# Trial-by-trial design of a minibinder against GrpE

The target is protein GrpE from Lachnospiraceae; the sequence shown may be a single domain of it.

Target sequence: MKKKKTTMFDMGARSMAEKLLPVVDNFERAMLAAPADGEGKAFAEGITMIYNQMTKTLEDLGVKAIDCVGKEFDPNFHNAVMHIEDENLGENVVAEELLKGYMYKDTVLRHSMVKVAN

Starting binder, 69 residues: MEEYLRYAEEFLSDLRDVVEEFREDLDELEDDDDEDDREALEALVTRFEKLVAIYERAKALVEAAKRRS

Predicted starting complex, target first:
């Protein structure tokens, strides 16, 4: 074997992270709907703290969000699911992130789903 | 608040289901030379299980308080 074998921990952590990404997506959407004022605010802040602990755990494992908006489209990291015409922007630029992509250490865990400007 | 709690319950159910899958997958691993990795995965699953339990407890307390006020 010319390269260090992927450990059982790495395989398990990657699998766990991959399965958690839709849950993270849903938490992030729910946080946008959270009550900003009134009696539900403290509970919503508590949920945000739990979300932050979850994402911190993922970061400690080596899971990081792909920063894509405003960057050149790169099929190694992004899936273009929509193209738009925006003559004010350069060609092949990520105009919008539709689904957040993630890296696990040096590998892509999930590609960003993006709109690309032409 | 009540609508937000419904959304939160749906997302918690998804989290719980995924974490239960992690536990099941961990329990199915063969016992072999990777005991240290298995212990690390156990700690990771437990950490997520604790997050689920904390959220459920906080939600239940808020719901109980609202029903009695």
């Amino acid at each position: 074997m010319k390269k260090k074998k992927t450990t059982m921990f790495d395989m398990g952590a990657r699998s766990m992270a991959e399965k958690l990404l839709p849950v993270v997506d849903n938490f992030e959407r729910a946080m946008l709907a959270a009550p900003a004022d009134g009696e539900g605010k403290a509970f919503a802040e508590g949920i945000t703290m739990i979300y932050n602990q979850m994402t911190k755990t993922l970061e400690d494992l080596g899971v990081k969000a792909i920063d894509c908006v405003g960057k050149e489209f790169d099929p190694n990291f992004h899936n273009a699911v929509m193209h738009i015409e925006d003559e004010n922007l350069g060609e092949n630029v990520v105009a919008e992130e539709l689904l957040k992509g993630y890296m696990y250490k040096d590998t892509v865990l999930r590609h960003s789903m993006v709109k690309v400007a032409n | 608040m009540e609508e937000y709690l419904r959304y939160a319950e749906e997302f918690l159910s998804d989290l719980r289901d995924v974490v239960e899958e992690f536990r099941e997958d961990l329990d199915e691993l063969e016992d072999d030379d990777d005991e240290d990795d298995r212990e690390a995965l156990e700690a990771l699953v437990t950490r997520f299980e604790k997050l689920v339990a904390i959220y459920e407890r906080a939600k239940a307390l808020v719901e109980a308080a609202k029903r009695r006020s």

Every structure and every outcome described here is computed by a structure prediction model, and none has been confirmed by experiment.

## Trial 1: D37L

The single substitution D37L, at the start of the binder's second helix, is predicted to be very harmful, so the starting design remains the running best. In that design, the side chain of D37 hydrogen-bonds to the backbone of the target's M8 and F9 and also lies against both residues. With leucine there, the model no longer settles on a reliable placement, so no replacement contacts can be read. A likely reason is that leucine's nonpolar side chain cannot make the hydrogen bonds that aspartate makes.

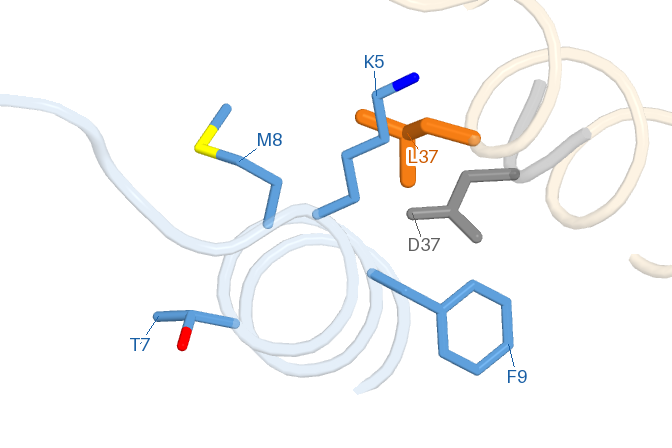
Close-up of D37L, with the old side chain in gray, the new one in orange and target residues K5, T7, M8 and F9 in blue. Dashes in these pictures mark polar contacts in a single prediction; the description keeps to bonds found in a majority of the models.

## Trial 2: L41F

L41F, one turn further along helix 2, is predicted to be plainly helpful and becomes the new running best. The old leucine touches the target's M8, F9 and G12, while the new phenylalanine only grazes M8. The binder as a whole settles differently: A8 now meets F43 of the target, F22 meets G12, and A40 meets M8. In exchange, L15 leaves V23, F22 leaves K19, and the salt bridge from E21 to K19 is lost. The contacts of residue 41 do not explain the gain; it may come from the new placement as a whole.

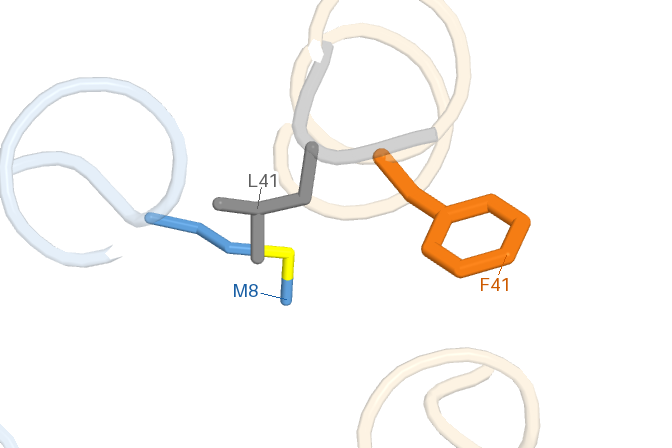
Close-up of L41F, with the old binder laid onto the new pose and target residue M8 drawn.

## Trial 3: M1L, Y4F, L5F

This trial changes three neighbors at the start of the binder: M1L in the leading loop, and Y4F and L5F in helix 1. Together they make a binder much less likely to bind, by the model, and the L41F design stays the running best. Residue 1 moves from the target's G40 to P35 and E39. F4 gains A30 and A33 but gives up I47, and F5 still meets F43. The pose also shifts, costing the contacts of F22 with G12, A40 with M8 and A43 with F9, although E21 regains its salt bridge to K19. The local contacts look respectable, so they do not explain the result, and no one substitution can be blamed.

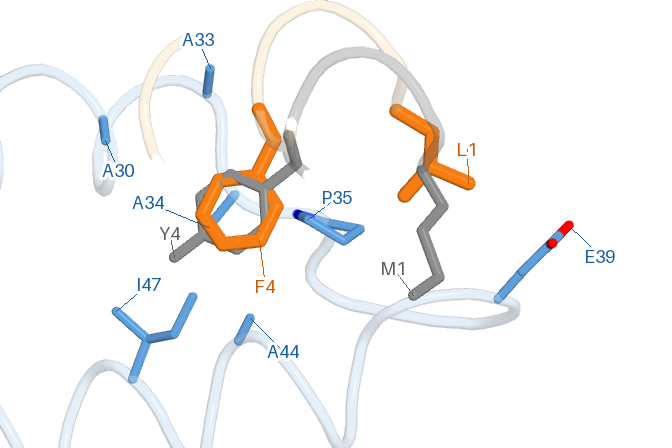
Close-up of M1L and Y4F, with target residues A30, A33, A34, P35, E39, A44 and I47 drawn.

## Trial 4: F22M, R47L, A58W

F22M in helix 1 is combined with R47L and A58W in helix 2. The set is predicted to be very harmful and is not carried forward. In the running best, F22 touches the target's G12 and M16, R47 lies along L61, and A58 sits on I50. None of the three new side chains has a dependable position in the model. The trio removes an aromatic ring, removes a positive charge and puts a bulky ring in place of a small residue; any of these could be at fault, and the trial cannot separate them.

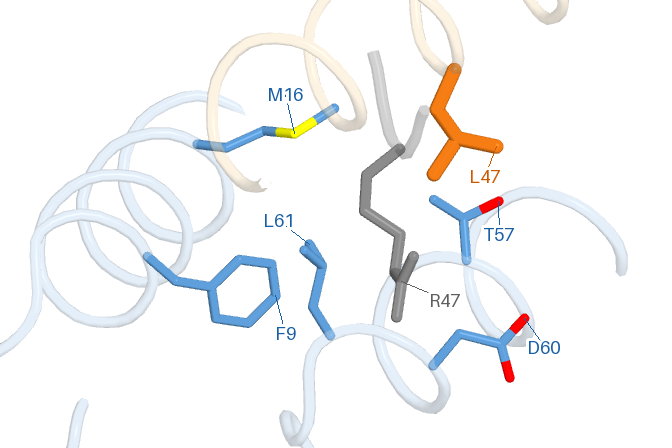
Close-up of R47L, with the variant laid onto the earlier design's pose and target residues F9, M16, T57, D60 and L61 drawn.

## Trial 5: A58L

Here A58L is tested alone, and the model rates it plainly harmful, so alanine stays. A58, in the later part of helix 2, rests on the target's I50. Leucine reaches F43 and G46 instead. Both are reasonable partners for a nonpolar side chain, so the contact list does not account for the loss. Leucine's larger size may be poorly accommodated at this position.

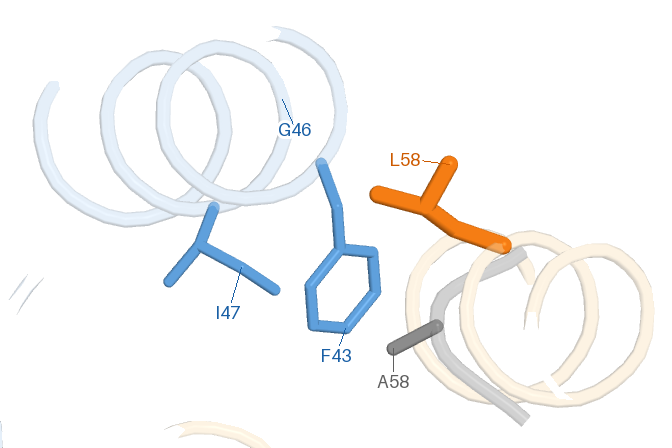
Close-up of A58L, with the old binder laid onto the new pose and target residues F43, G46 and I47 drawn.

## Trial 6: F48L

F48L, in the middle of helix 2, makes the design much less likely to bind, by the model, and the running best is unchanged. F48 only brushes the target's M16, and after the substitution the model finds no placement it trusts. Such a slight contact would not suggest so large an effect. Leucine is still nonpolar, so what is missing is the aromatic ring, which may matter in a way the target contacts do not show.

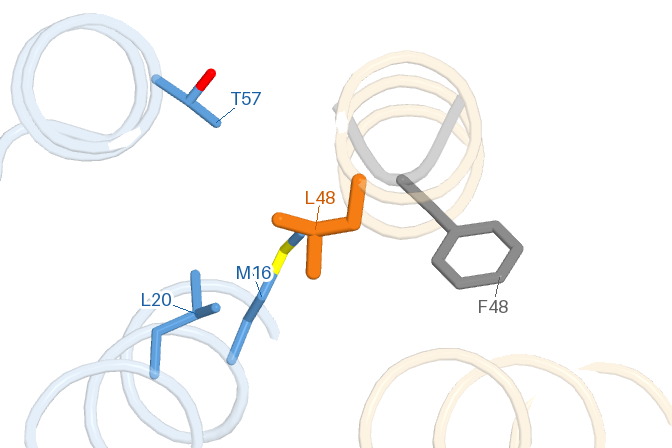
Close-up of F48L, with the variant laid onto the earlier design's pose and target residues M16, L20 and T57 drawn.

## Trial 7: V18E, D37M, V62L

V18E in helix 1 is joined by D37M and V62L in helix 2. The combination is predicted to be very harmful, and the running best stays in place. V18 touches the target's K19 and L20; E18 turns up beside P22 and hydrogen-bonds to N26. M37 trades M8 for F9, G12 and A13, while L62 loses V62's contact with F43. The shifted pose also costs M1 its contact with G40, and Y4 its contacts with A34 and P35. One plausible factor is the loss of valine's nonpolar contact with L20, but the three effects cannot be untangled.

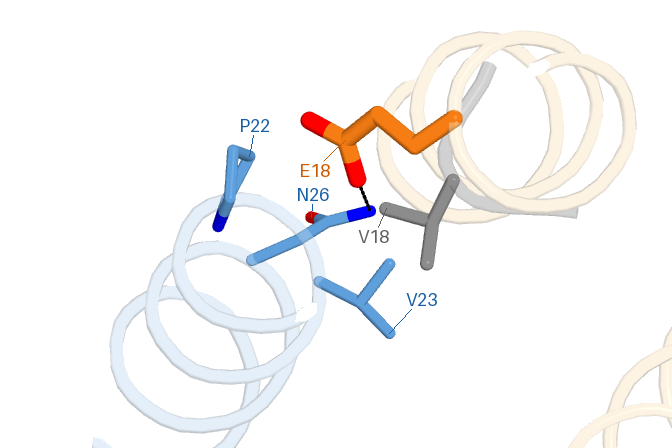
Close-up of V18E, with the old binder laid onto the new pose and target residues P22, V23 and N26 drawn.

## Trial 8: L29F, R57N

L29F, near the end of helix 1, is paired with R57N in helix 2. The pair is much less likely to bind, by the model, and is dropped. L29 rests on the target's M8, and R57 hydrogen-bonds to Q53; neither replacement keeps a lasting contact with the target. Elsewhere, E21 regains its salt bridge to K19, but F22 leaves G12, A40 leaves M8 and A43 leaves F9. Asparagine is shorter than arginine, which may be why the link to Q53 disappears. How much each substitution contributes is unknown.

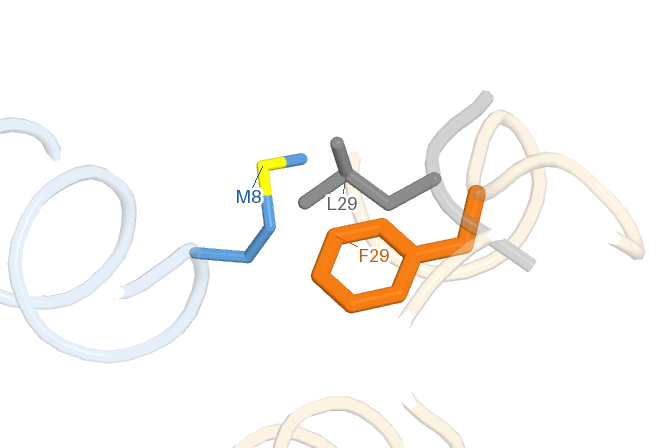
Close-up of L29F, with target residue M8 drawn.

## Trial 9: F41L, L61F

F41L restores the starting residue at position 41, and L61F changes a residue late in helix 2. Together they are predicted to be plainly harmful, so F41 and L61 both stay. L41 recovers its contacts with the target's M8, F9 and G12, but F61 loses the contacts L61 makes with G46, I47 and I50. The pose shifts too: F22 goes from G12 to K19, and A40 and A43 lose M8 and F9. The lost contacts at position 61 offer one possible reason. The result agrees with trial 2 on phenylalanine at 41, without proving it again.

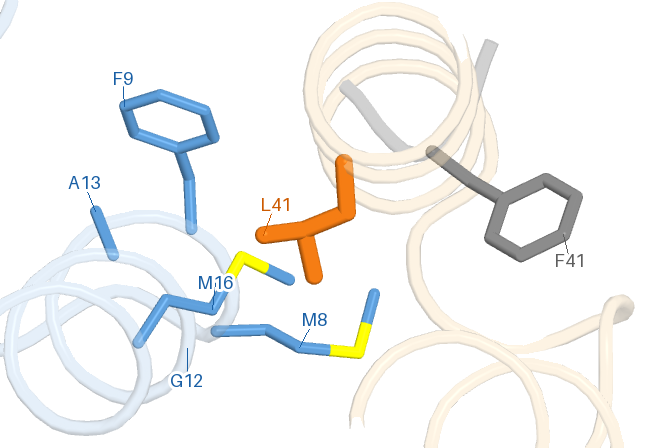
Close-up of F41L, with the old binder laid onto the new pose and target residues M8, F9, G12, A13 and M16 drawn.

## Trial 10: R16K

R16K, in helix 1, is predicted to be harmless: the model sees practically no difference, and the running best keeps its arginine. Neither side chain holds a lasting contact with the target. Both carry a positive charge, so little changes chemically either, which fits the flat result.

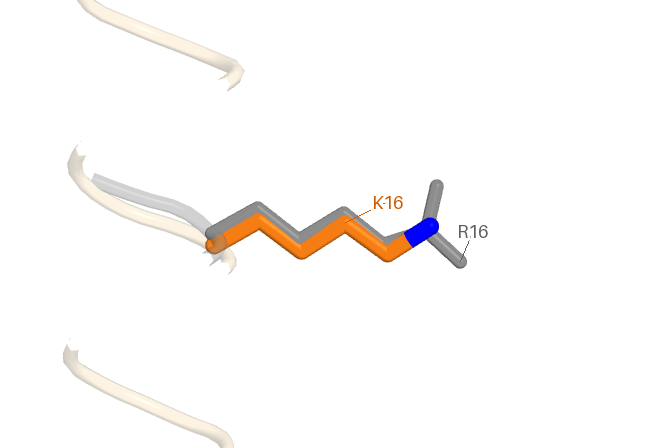
Close-up of R16K, where no target residue is close enough to be drawn.

## Trial 11: F11Y, F22W, L44R

Two aromatic swaps in helix 1, F11Y and F22W, come with L44R in helix 2. The set is predicted to be very harmful and goes no further. F11 touches the target's N26, F27 and A30, whereas Y11 touches V23 and N26. W22 keeps G12 and exchanges M16 for A13. R44 keeps F9, loses G12 and forms a salt bridge with D10. Meanwhile M1, Y4 and L5 lose G40, A44 and F43 respectively. The new salt bridge evidently does not rescue the set; placing a charge where leucine met a largely nonpolar surface may be part of the problem.

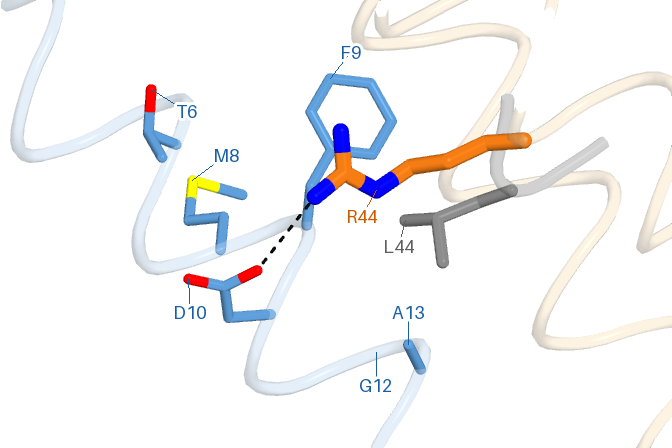
Close-up of L44R, with target residues T6, M8, F9, D10, G12 and A13 drawn.

## Trial 12: Y4F, D25E

Y4F and D25E both lie in helix 1, near its start and toward its end. The pair is predicted to be plainly helpful and becomes the new running best. F4 keeps all of Y4's contacts, with the target's A34, P35, F43, A44 and I47, and adds M31. E25 keeps the salt bridge to K19 and adds a hydrogen bond to S15. Glutamate has the same charge as aspartate on a longer side chain, which may help it serve both partners. Y4F was also in the failed set of trial 3, so that failure need not be held against it. The credit here remains shared.

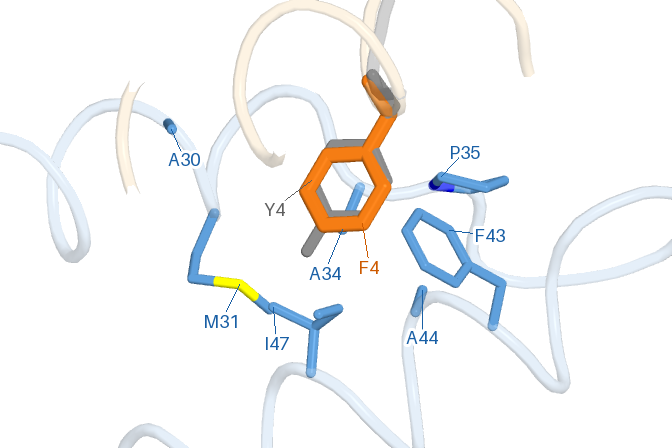
Close-up of Y4F, with target residues A30, M31, A34, P35, F43, A44 and I47 drawn.

## Trial 13: F11I, L15F, A40E

F11I and L15F in helix 1 are combined with A40E in helix 2. This set is more likely to bind, by the model, with a plain gain, and it replaces the running best. I11 touches the target's N26 and F27, giving up F11's contacts with V23, I50 and M54. F15 sits firmly against L20, V23 and M54, which L15 only skimmed. E40 keeps F9, swaps M8 for T7, and hydrogen-bonds to T7 and to the backbone of F9. L29 also loses M8, without preventing the gain. The larger ring at 15 and the polar group at 40 plausibly outweigh the smaller contact at 11, though the trial does not divide the credit.

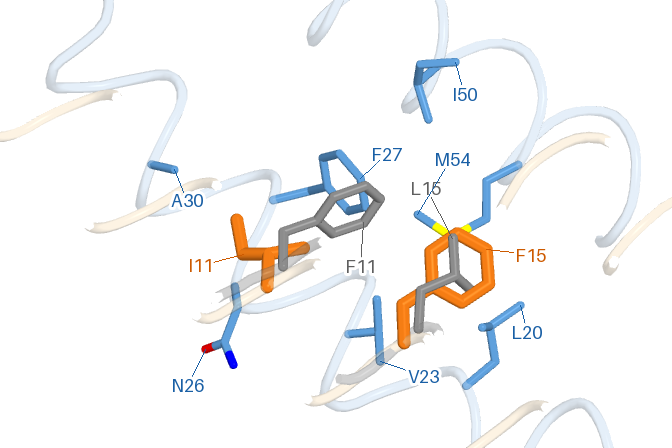
Close-up of F11I and L15F, with target residues L20, V23, N26, F27, A30, I50 and M54 drawn.

## Trial 14: A8V, I54R

A8V, early in helix 1, is tried with I54R in helix 2. The pair is predicted to be very harmful, and the trial 13 design remains the running best. V8 meets the target's F43 just as A8 does. R54 adds I50 and a hydrogen bond to Q53, which I54 merely touches. The losses lie elsewhere: M1 and L5 both come away from F43, and F22 leaves G12. The local contacts do not explain the fall, and the shifted pose is the only visible clue.

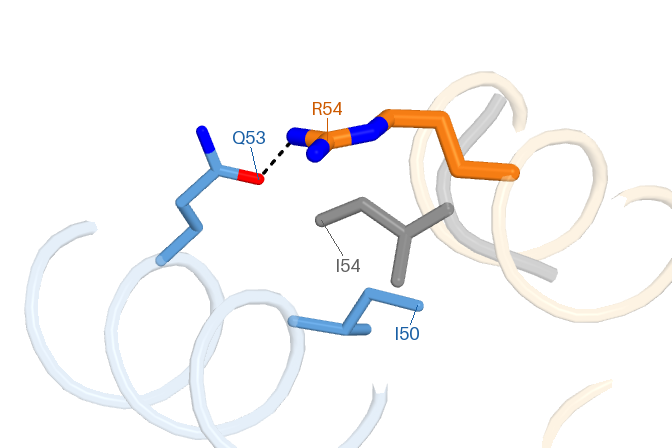
Close-up of I54R, with the old binder laid onto the new pose and target residues I50 and Q53 drawn.

## Trial 15: F15D, E40F

F15D and E40F revisit two positions changed in trial 13. Together they leave the design much less likely to bind, by the model, so F15 and E40 are kept. D15 retains only the target's V23, losing L20 and M54. F40 still touches F9 but has neither hydrogen bond and no contact with T7. M1 and L5 again lose F43. Both swaps seem chemically mismatched, with a charge replacing a ring beside nonpolar residues and a ring replacing a hydrogen-bonding group, but their separate costs are unknown.

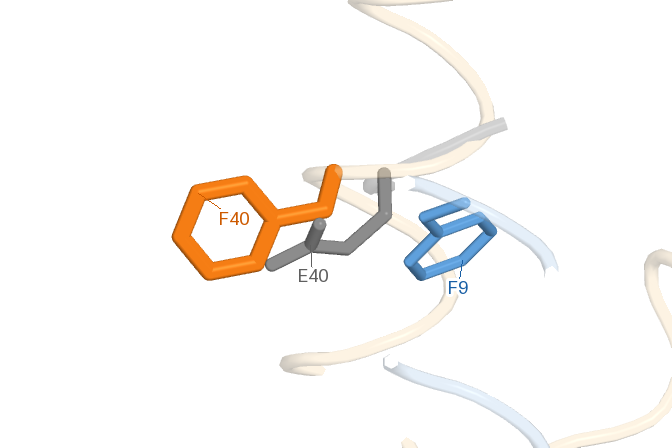
Close-up of E40F, with the old binder laid onto the new pose and target residue F9 drawn.

## Trial 16: R47K, I54R, Y55T

All three substitutions, R47K, I54R and Y55T, fall in helix 2. The model predicts the set to be very harmful, and it is not adopted. R47 touches the target's F9 and L61; K47 touches T57 instead. R54 makes the same contacts as in trial 14, with I50 and Q53, and T55 gains I50, where Y55 had no lasting partner. With the shift, M1 loses F43, F4 loses I47, and F22 exchanges G12 for K19 and L20. Keeping the positive charge at 47 is not enough to save this set, but its failure cannot be pinned on any one change.

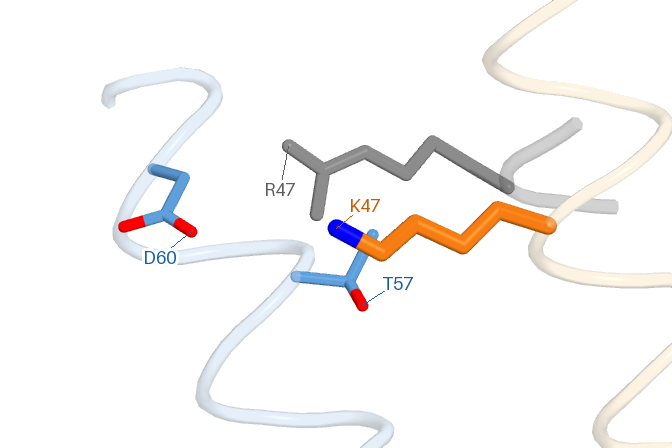
Close-up of R47K, with the old binder laid onto the new pose and target residues T57 and D60 drawn.

## The best design

The overall best is the design from trial 13. It carries Y4F, F11I, L15F, D25E, A40E and L41F, and it is predicted to be much more likely to bind than the starting design.

Final binder: MEEFLRYAEEILSDFRDVVEEFREELDELEDDDDEDDREEFEALVTRFEKLVAIYERAKALVEAAKRRS

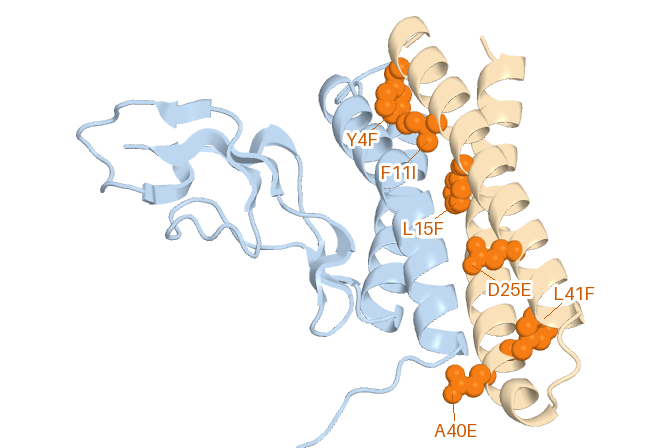
The whole final complex, with the target in pale blue, the binder in pale orange and the side chains that differ from the start shown as orange spheres.

## What this target wants from a binder

The predictions favor a mostly nonpolar two-helix surface with a few well-placed polar groups. Around the target's F43, the modelled interface gathers M1, F4, L5, A8, L61 and V62 of the binder. Phenylalanine suits position 4 in the final design, though its gain came jointly with D25E. Further along helix 1, an aromatic side chain at 15 appears to suit L20, V23 and M54, and an acid at 25 can pair with K19 and S15.

Where helix 2 begins, polar groups seem to matter. Keep aspartate at 37: leucine alone was predicted to be very harmful, and methionine failed in company. Glutamate at 40 is favored for its hydrogen bonds to T7 and the backbone of F9, though it was always tested alongside other changes. Phenylalanine at 41 is favored on its own evidence, despite its light contact.

Keep the aromatic ring at 48 and a small residue at 58, since F48L and A58L were each predicted to be harmful alone. Be wary of charge at 18, 44 and 54, and of replacing R47 or R57; those warnings rest only on combined substitutions. Position 16 tolerates arginine or lysine. Finally, an added contact is not a reliable sign of improvement: several variants gained a hydrogen bond or a salt bridge and were still predicted to bind less well.